The target was a transcription activator effector binding protein from Bacillales.

Target sequence, possibly a single domain of the protein: MNLIFINSVRTNNFKDELIMKKISELWQEASTQLSSREVVIYGVYYDYESDYKGDYSLSVAIESSKAVENNVQISEDSQYEVFNVNVEDDQGIINTWKEIWSREEEGTLNRAYSYDFEKYYPDGKIEIHIAIK

Starting nanobody, numbered sequentially along the chain: QVQLQESGGGLVQAGGSLRLSCTASGRTSDIFSMGWFRQAPGKDREFVAAIGWSGGSSDNAGSVKGRFTISRDNAKNTVYLQMNSLKPEDTAVYYCAALDPNRPILYLNNVYWGQGTQVTVSS

The two are predicted to dock like this:
């Protein structure tokens, strides 16, 4: 799968007191570039320093059928567990991430920490894809 | 839970100043960061300024840089937005926001919001 990264930020959920600025401006900029498109939009988490408590990069991306500049390829050998977000719940995305982190802490989800992504469908469906070992 | 109460909005002439306040109540020991967003009619909500609760870091959106200043009073659990040299394009509803470190932000879904306060800048 080939992804075109539109933008990027580097942050930390637990140490970066300016994360609100970084995340909100990331999505706002991407939204203005993609507002006329009926495509799947990706929020891609990568370049993890360690686990979910460490620094990471976040990019907004779209899928590309061809290799171009700024493409990132997701290996066909990568295995993923897919989580469906309850889009009727205002807290659906964060509750899904809490489930992921809880299962990781329990040892029932063995994360690879390669590329993880939120997948936003044009019809409003949201999935979270977690790379596993 | 955290509740946020904004105040200080109103009508002001271009070139004027206003100071917005946002007081946090409830489980305020959990607050990691606070900030301000705004939403003009027909536009998406946009970032204005943020300040770290414990670390003292702060930053503004480019559109308000040099005109707006965010500050805090931790004893009162209050953040302020000093708005100087106001322009008609600053007209919007201004929302206070708070972030809890145990609820990391992942697309503004995990932010506590205030009810908003209207700022209107006349030409």
């Amino acid at each position: 799968m080939n992804l075109i990264f539109i933008n990027s930020v580097r942050t930390n959920n637990f140490k970066d007191e300016l994360i609100m600025k970084k995340i909100s401006e990331l999505w706002q900029e991407a939204s203005t570039q993609l507002s006329s498109r009926e495509v799947v939009i990706y929020g891609v988490y990568y370049d993890y320093e360690s686990d979910y408590k460490g620094d990471y990069s976040l990019s907004v991306a779209i899928e590309s059928s061809k290799a171009v500049e700024n493409n990132v390829q997701i290996s066909e050998d990568s295995q993923y567990e897919v989580f469906n977000v309850n889009v009727e719940d205002d807290q659906g995305i964060i509750n899904t991430w809490k489930e992921i982190w809880s299962r990781e802490e329990e040892g029932t989800l063995n994360r690879a920490y390669s590329y993880d992504f939120e997948k936003y469908y044009p019809d409003g469906k949201i999935e979270i894809h977690i790379a596993i070992k | 839970q955290v509740q946020l109460q904004e105040s200080g909005g109103g009508l002001v002439q271009a070139g004027g100043s206003l100071r917005l306040s946002c007081t946090a109540s409830g489980r305020t020991s959990d607050i990691f960061s606070m900030g301000w967003f705004r939403q003009a009619p027909g536009k998406d909500r946009e970032f204005v300024a943020a300040i770290g609760w414990s670390g003292g870091s702060s930053d503004n959106a480019g559109s308000v840089k040099g005109r707006f200043t965010i500050s805090r009073d931790n004893a009162k659990n209050t953040v302020y937005l000093q708005m100087n040299s106001l322009k008609p394009e600053d007209t919007a509803v201004y929302y206070c926001a708070a972030l809890d470190p145990n609820r990391p932000i992942l697309y503004l879904n995990n932010v506590y919001w205030g009810q908003g306060t209207q700022v209107t800048v006349s030409s």

All structures and binding effects here were predicted from computer models, and none was measured.

The first candidate changed glycine 55 to threonine in CDR2, and as a result predicted affinity increased. Gly55 had reached the target's Glu17 only through a backbone hydrogen bond. Threonine kept that bond, added side-chain hydrogen bonding and nestled against the glutamate. This apparently outweighed the loss of the binder's Ser54 side-chain bond to Glu17 and its Ser57 contact with the target's Leu18. The candidate became the incumbent.

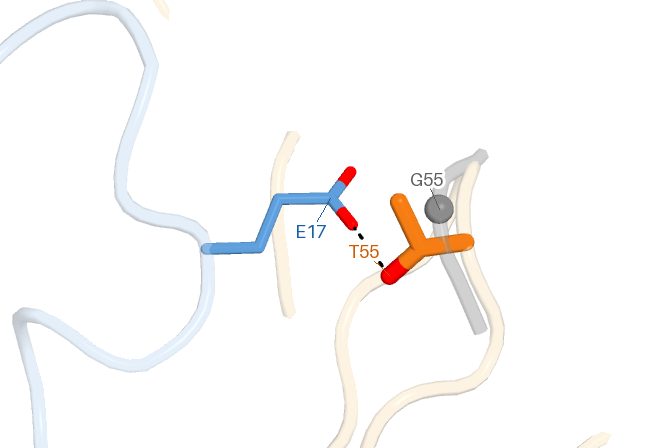
Glycine 55 to threonine beside the target's Glu17, with the old side chain in gray, the new one in orange and target residues in blue. These views use one predicted model apiece and draw its polar contacts as dashes; the text goes by what most predictions agree on, which may be fewer bonds.

When introduced together, phenylalanine 32 to tyrosine in CDR1 and leucine 106 to isoleucine in CDR3 impaired predicted binding. Tyrosine kept phenylalanine's place along the target's Phe14 to Glu17 loop and added hydrogen bonds to its backbone. Isoleucine, however, left the target's Tyr45, Ile93 and Trp97, against which leucine had rested. That lost packing was a plausible cause, though the edits were not separated. The incumbent stayed.

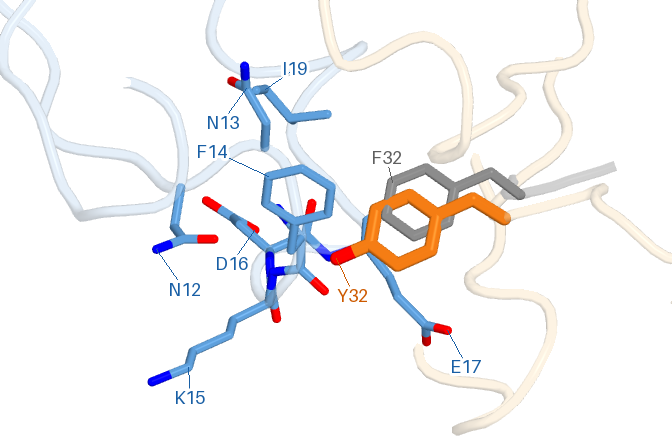
Phenylalanine 32 to tyrosine, with the target's loop from Asn12 to Glu17 and Ile19.

Where serine 33 was changed to asparagine in CDR1, predicted affinity fell sharply. Ser33 had only grazed the target's Glu17 and Met20, yet with asparagine the complex could not be modelled reliably. The longer amide may have fitted poorly in a tight space, but there were no trustworthy contacts to check. The edit was dropped.

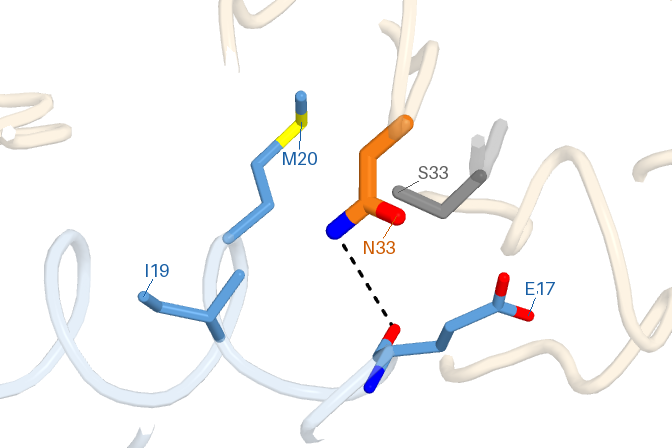
Serine 33 to asparagine, with the target's Glu17, Ile19 and Met20.

As a result of changing isoleucine 51 to alanine in CDR2 and leucine 106 to proline, predicted affinity decreased. Position 51 gave up only a faint touch on the target's Leu18. Proline surrendered leucine's contacts with the target's Tyr45, Ile93 and Trp97 and merely brushed Asn13. The binder's Leu108 picked up the target's Met20 and Ile23, evidently without compensating, and neither edit was kept.

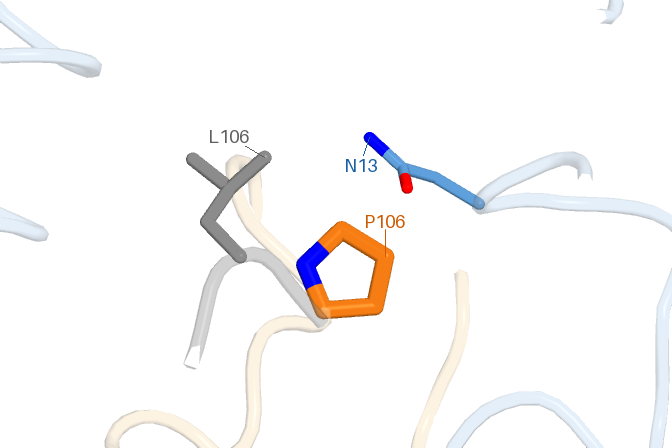
Leucine 106 to proline near the target's Asn13, with the old binder laid onto the new pose.

Serine 57 to valine in CDR2 and tyrosine 107 to histidine in CDR3 together improved predicted binding. Valine turned a marginal contact with the target's Leu18 into proper packing, a natural match of two hydrophobic side chains. Histidine stayed against the target's Trp27 and also met Tyr120, hydrogen bonding to it. The binder's Ala97 gained contact with the target's Met20 as well. Either edit could have supplied the benefit, and both entered the incumbent.

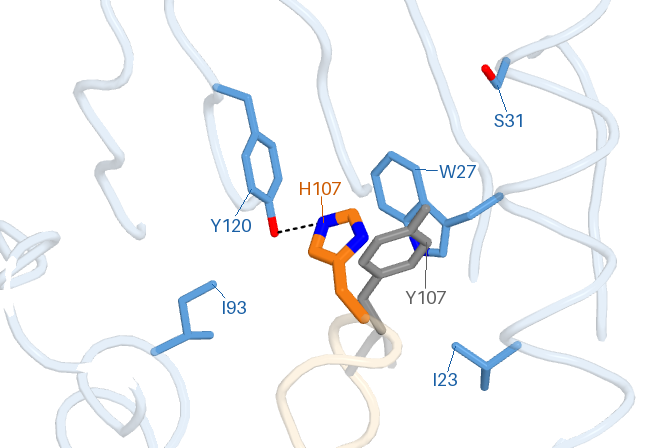
Tyrosine 107 to histidine, with the target's Trp27, Tyr120 and nearby residues.

Where proline 101 went to lysine and leucine 106 to threonine, both in CDR3, predicted affinity climbed. Lys101 hardly met the target, much like the proline before it. Leu106 had by now been resting on the target's Trp97 alone, whereas threonine reached Tyr45 too. The binder's Asn109 gained a hydrogen bond to the backbone of the target's Asp90, and its Pro104 traded the target's Ile94 for Phe14. The loop may have settled better as a whole. Both edits were carried forward.

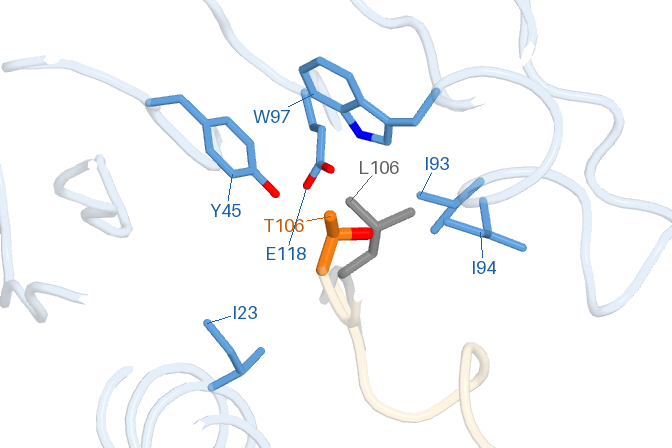
Leucine 106 to threonine, with the target's Tyr45, Trp97 and surrounding residues.

After asparagine 109 was changed to methionine in CDR3, predicted affinity held about level. Asn109 had hydrogen bonded to the target's Asp90 and Gln91, while methionine only skimmed Asp90. Those bonds seemed dispensable, perhaps because water can satisfy such polar groups equally well. The incumbent kept its asparagine.

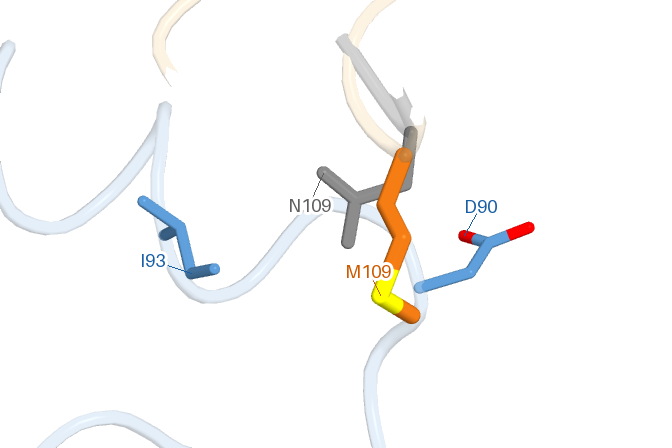
Asparagine 109 to methionine, with the target's Asp90 and Ile93.

When introduced into the incumbent, serine 54 to arginine in CDR2 and leucine 99 to glycine in CDR3 weakened predicted binding. Arginine formed no salt bridge with the target's Glu17 and simply retained serine's backbone bond. Leu99 had lightly touched the target's Ile19 and Met20, and glycine kept only a trace of the latter contact. Removing that side chain may have loosened CDR3, though the contacts gave no clear answer. The pair was set aside.

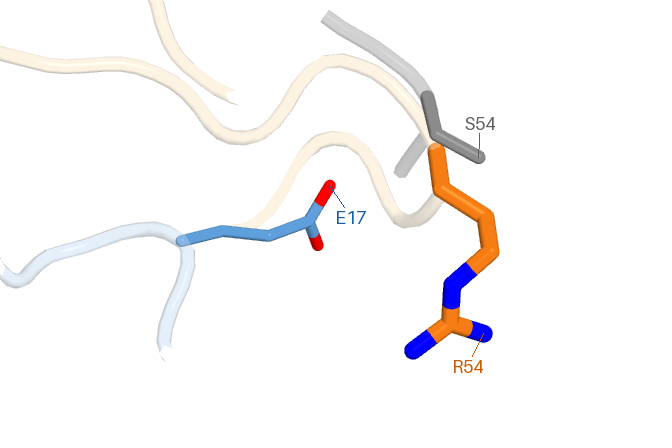
Serine 54 to arginine beside the target's Glu17.

With glycine 52 changed to threonine in CDR2 and proline 104 to aspartate in CDR3, predicted affinity plunged. Gly52 had sat at the edge of the target's Glu17, and Pro104 against its Asn13, Phe14 and Trp101. No dependable bound arrangement emerged for the new pair. Crowding at 52 or a charge beside aromatic rings could have been responsible, and both edits were discarded.

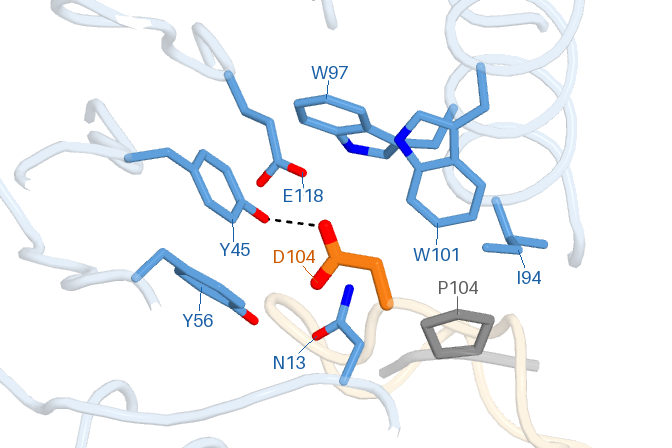
Proline 104 to aspartate, with target residues including Asn13, Ile94, Trp97 and Trp101.

As a result of changing aspartate 59 to tryptophan in CDR2, predicted affinity dropped steeply. Asp59 had formed a salt bridge with the target's Lys21. Tryptophan still lay against that lysine and reached Leu18, but could not pair with the charge, and the binder's Val57 lost its own hold on Leu18. Extra hydrophobic bulk appeared a poor substitute for the ion pair, so aspartate remained.

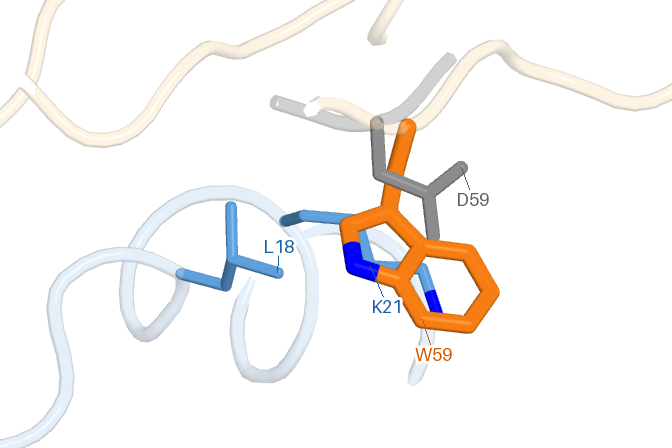
Aspartate 59 to tryptophan, with the target's Leu18 and Lys21.

Serine 33 to threonine, combined with isoleucine 105 to leucine in CDR3, had little effect on predicted binding. Threonine hydrogen bonded to the backbone of the target's Glu17 and leaned on Met20, so position 33 could take a slightly larger residue that retained the hydroxyl. Leucine kept isoleucine's contacts with the target's Met20 and Ile23 but lost Ile19. Gains and losses may have cancelled, and the incumbent stood.

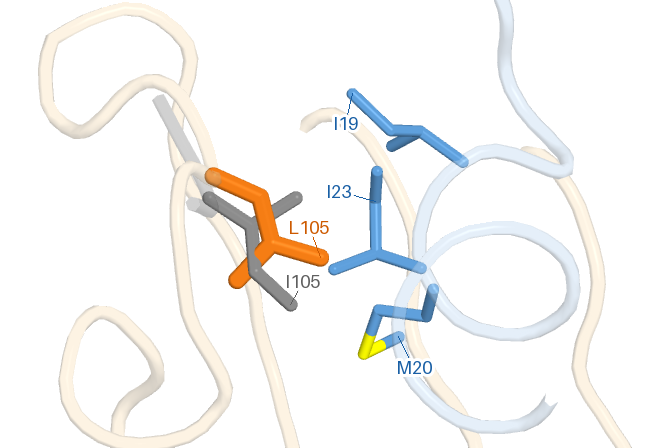
Isoleucine 105 to leucine, with the target's Ile19, Met20 and Ile23.

Where glycine 56 became arginine in CDR2 and asparagine 102 became serine in CDR3, predicted affinity slipped. Both positions were peripheral before and after, with 56 near the target's Glu17 and 102 near its Lys98. Arginine again found no salt bridge. Replacing glycine might have strained the CDR2 turn, but the contacts did little to explain the decline. Neither edit was adopted.

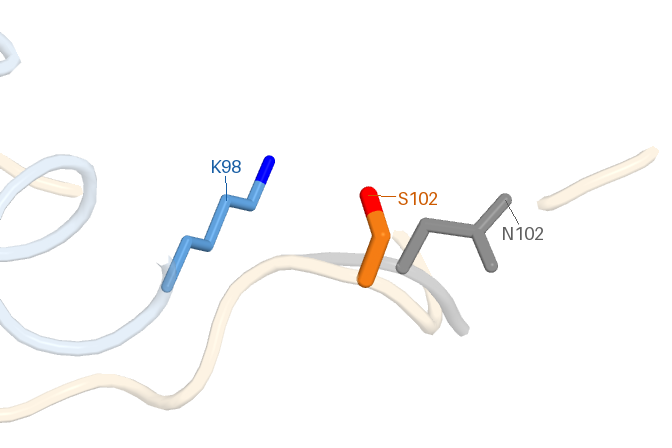
Asparagine 102 to serine near the target's Lys98.

As a result of changing aspartate 59 to asparagine and proline 104 to arginine, predicted affinity decreased greatly. Asparagine, nearly aspartate's shape but uncharged, stayed against the target's Lys21 without the salt bridge. Arginine kept proline's contacts with the target's Asn13 and Trp101 and swapped Phe14 for Tyr45, while the binder's Thr106 lost the target's Trp97. The result fitted a need for negative charge at 59, although arginine may have contributed. The incumbent was unchanged.

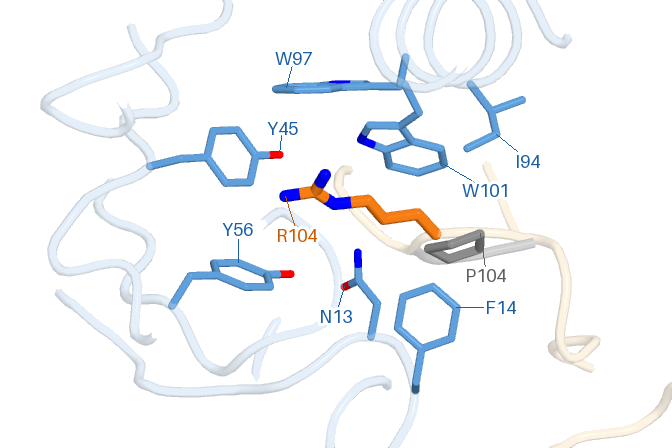
Proline 104 to arginine, with the target's Asn13, Tyr45, Trp101 and neighbouring residues.

Introduced alone, proline 104 to glutamate left predicted binding essentially unchanged and was not kept. Glutamate maintained contact with the target's Phe14 and Trp101 while losing Asn13. A negative charge was therefore tolerable here, which suggested that the earlier aspartate candidate had suffered from that shorter side chain or from its accompanying threonine at 52.

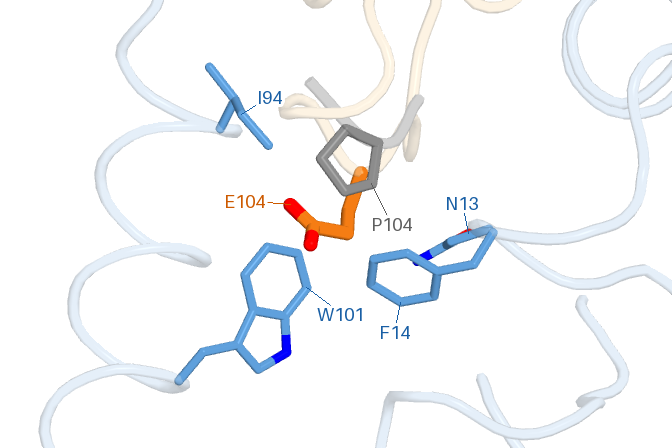
Proline 104 to glutamate, with the target's Asn13, Phe14, Ile94 and Trp101.

Where threonine 55 went to lysine and proline 104 to leucine, predicted affinity was roughly preserved. Lysine lost threonine's side-chain hydrogen bond to the target's Glu17 but kept the backbone bond and packing, and the binder's Gly56 added a backbone bond to the same glutamate. Leucine stayed on the target's Asn13 and Trp101, exchanging Phe14 for Ile94. Both sites seemed accommodating, but the incumbent held its place.

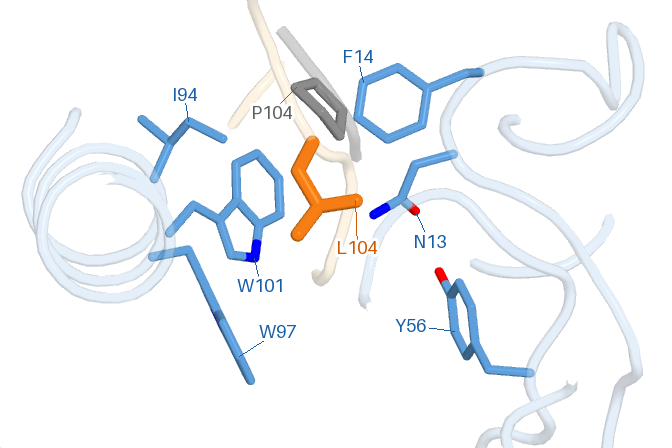
Proline 104 to leucine, with target residues including Asn13, Ile94 and Trp101.

As a result of pairing phenylalanine 32 to tyrosine with threonine 106 to serine, predicted affinity declined. Tyrosine again hydrogen bonded to the backbone of the target's Phe14 to Glu17 loop. Serine remained against the target's Trp97, but a backbone bond replaced threonine's packing with Tyr45. The missing methyl group may have mattered. Tyr32 had also now appeared twice in weaker designs, each time alongside an edit at 106, so its own effect stayed unresolved. Both edits were left behind.

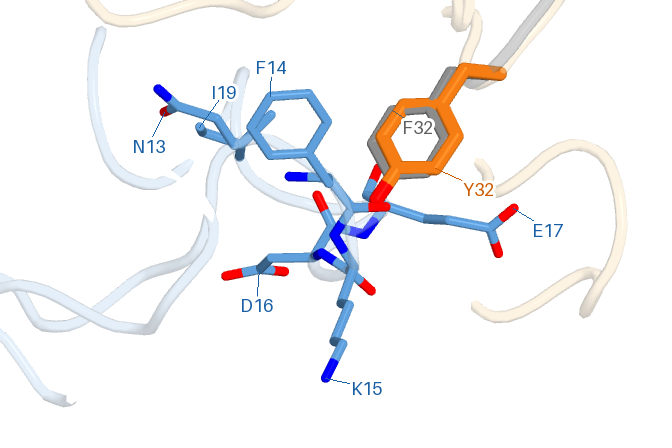
Phenylalanine 32 to tyrosine, with the target's loop from Asn13 to Glu17 and Ile19.

When introduced together, glycine 35 to aspartate in CDR1 and serine 58 to valine in CDR2 severely impaired predicted binding. Glycine had scarcely reached the target's Met20, whereas aspartate pressed against it. Valine lost serine's slight contact with the target's Leu18. Burying a carboxylate against a greasy methionine was the likelier cost, since the charge would shed water without gaining a partner, but it was not tested alone. The incumbent remained.

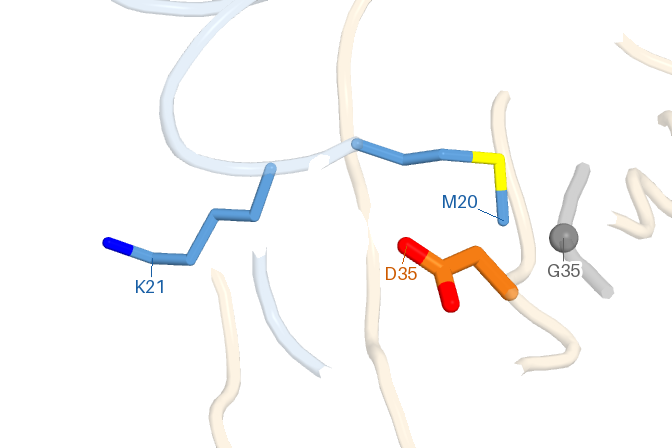
Glycine 35 to aspartate, with the target's Met20 and Lys21.

Where phenylalanine 32 became leucine and aspartate 59 became serine, predicted affinity tumbled. The aromatic ring had spanned the target's Phe14, Lys15, Asp16 and Glu17, but leucine reached only Glu17. Serine touched the target's Lys21 without a salt bridge, and the binder's Val57 came away from the target's Leu18. Losses in both CDR1 and CDR2 could have contributed, and the pair was dropped.

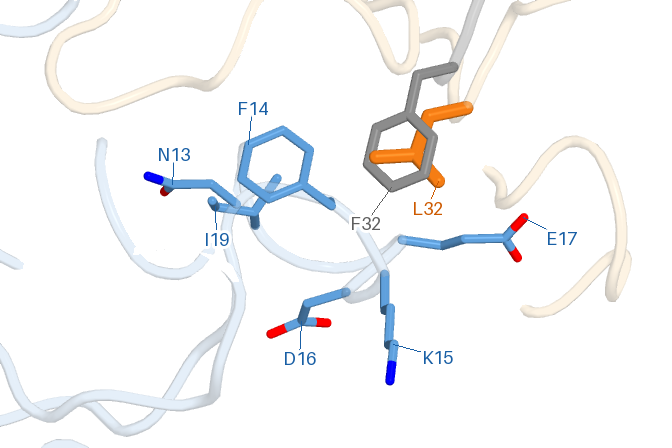
Phenylalanine 32 to leucine, with the target's loop from Asn13 to Glu17 and Ile19.

The best design overall carried glycine 55 to threonine, serine 57 to valine, proline 101 to lysine, leucine 106 to threonine and tyrosine 107 to histidine. It was predicted to bind far better than the starting nanobody, with a confidently modelled interface.

Its sequence was: QVQLQESGGGLVQAGGSLRLSCTASGRTSDIFSMGWFRQAPGKDREFVAAIGWSTGVSDNAGSVKGRFTISRDNAKNTVYLQMNSLKPEDTAVYYCAALDKNRPITHLNNVYWGQGTQVTVSS

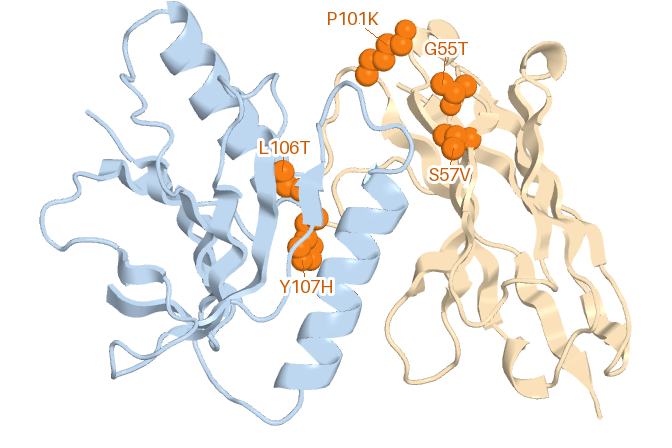
The whole final complex, with the target in pale blue, the binder in pale orange and side chains that differ from the start as orange spheres.

For this target, the predictions favored a negative charge at binder position 59 facing the target's Lys21, as every candidate without it fared far worse. They favored keeping Phe32 along the target's Phe14 to Glu17 loop, and surrounding Glu17 with backbone hydrogen bonds from binder residues 53 to 55, with threonine an improvement over glycine at 55.

Hydrophobic binder residues covered the target's nearby helix: Val57 met Leu18 just before it, Ile105 met Ile19, Met20 and Ile23, and the framework's Phe37 and Phe47 lay along the stretch from Met20 to Glu25. In CDR3, the favored combination put compact Thr106 against the target's Tyr45 and Trp97 and the His107 ring against Trp27, though each arrived with a second edit. Binder positions 104 and 109 accepted some quite different side chains.

The predictions argued against asparagine at binder position 33 and, less certainly because the edits came in pairs, against isoleucine, proline or serine at 106, a charge beside the target's Met20, and filling the binder's glycine sites at 52 and 56. Positive side chains placed near the target's Glu17 formed no salt bridge and brought no predicted gain.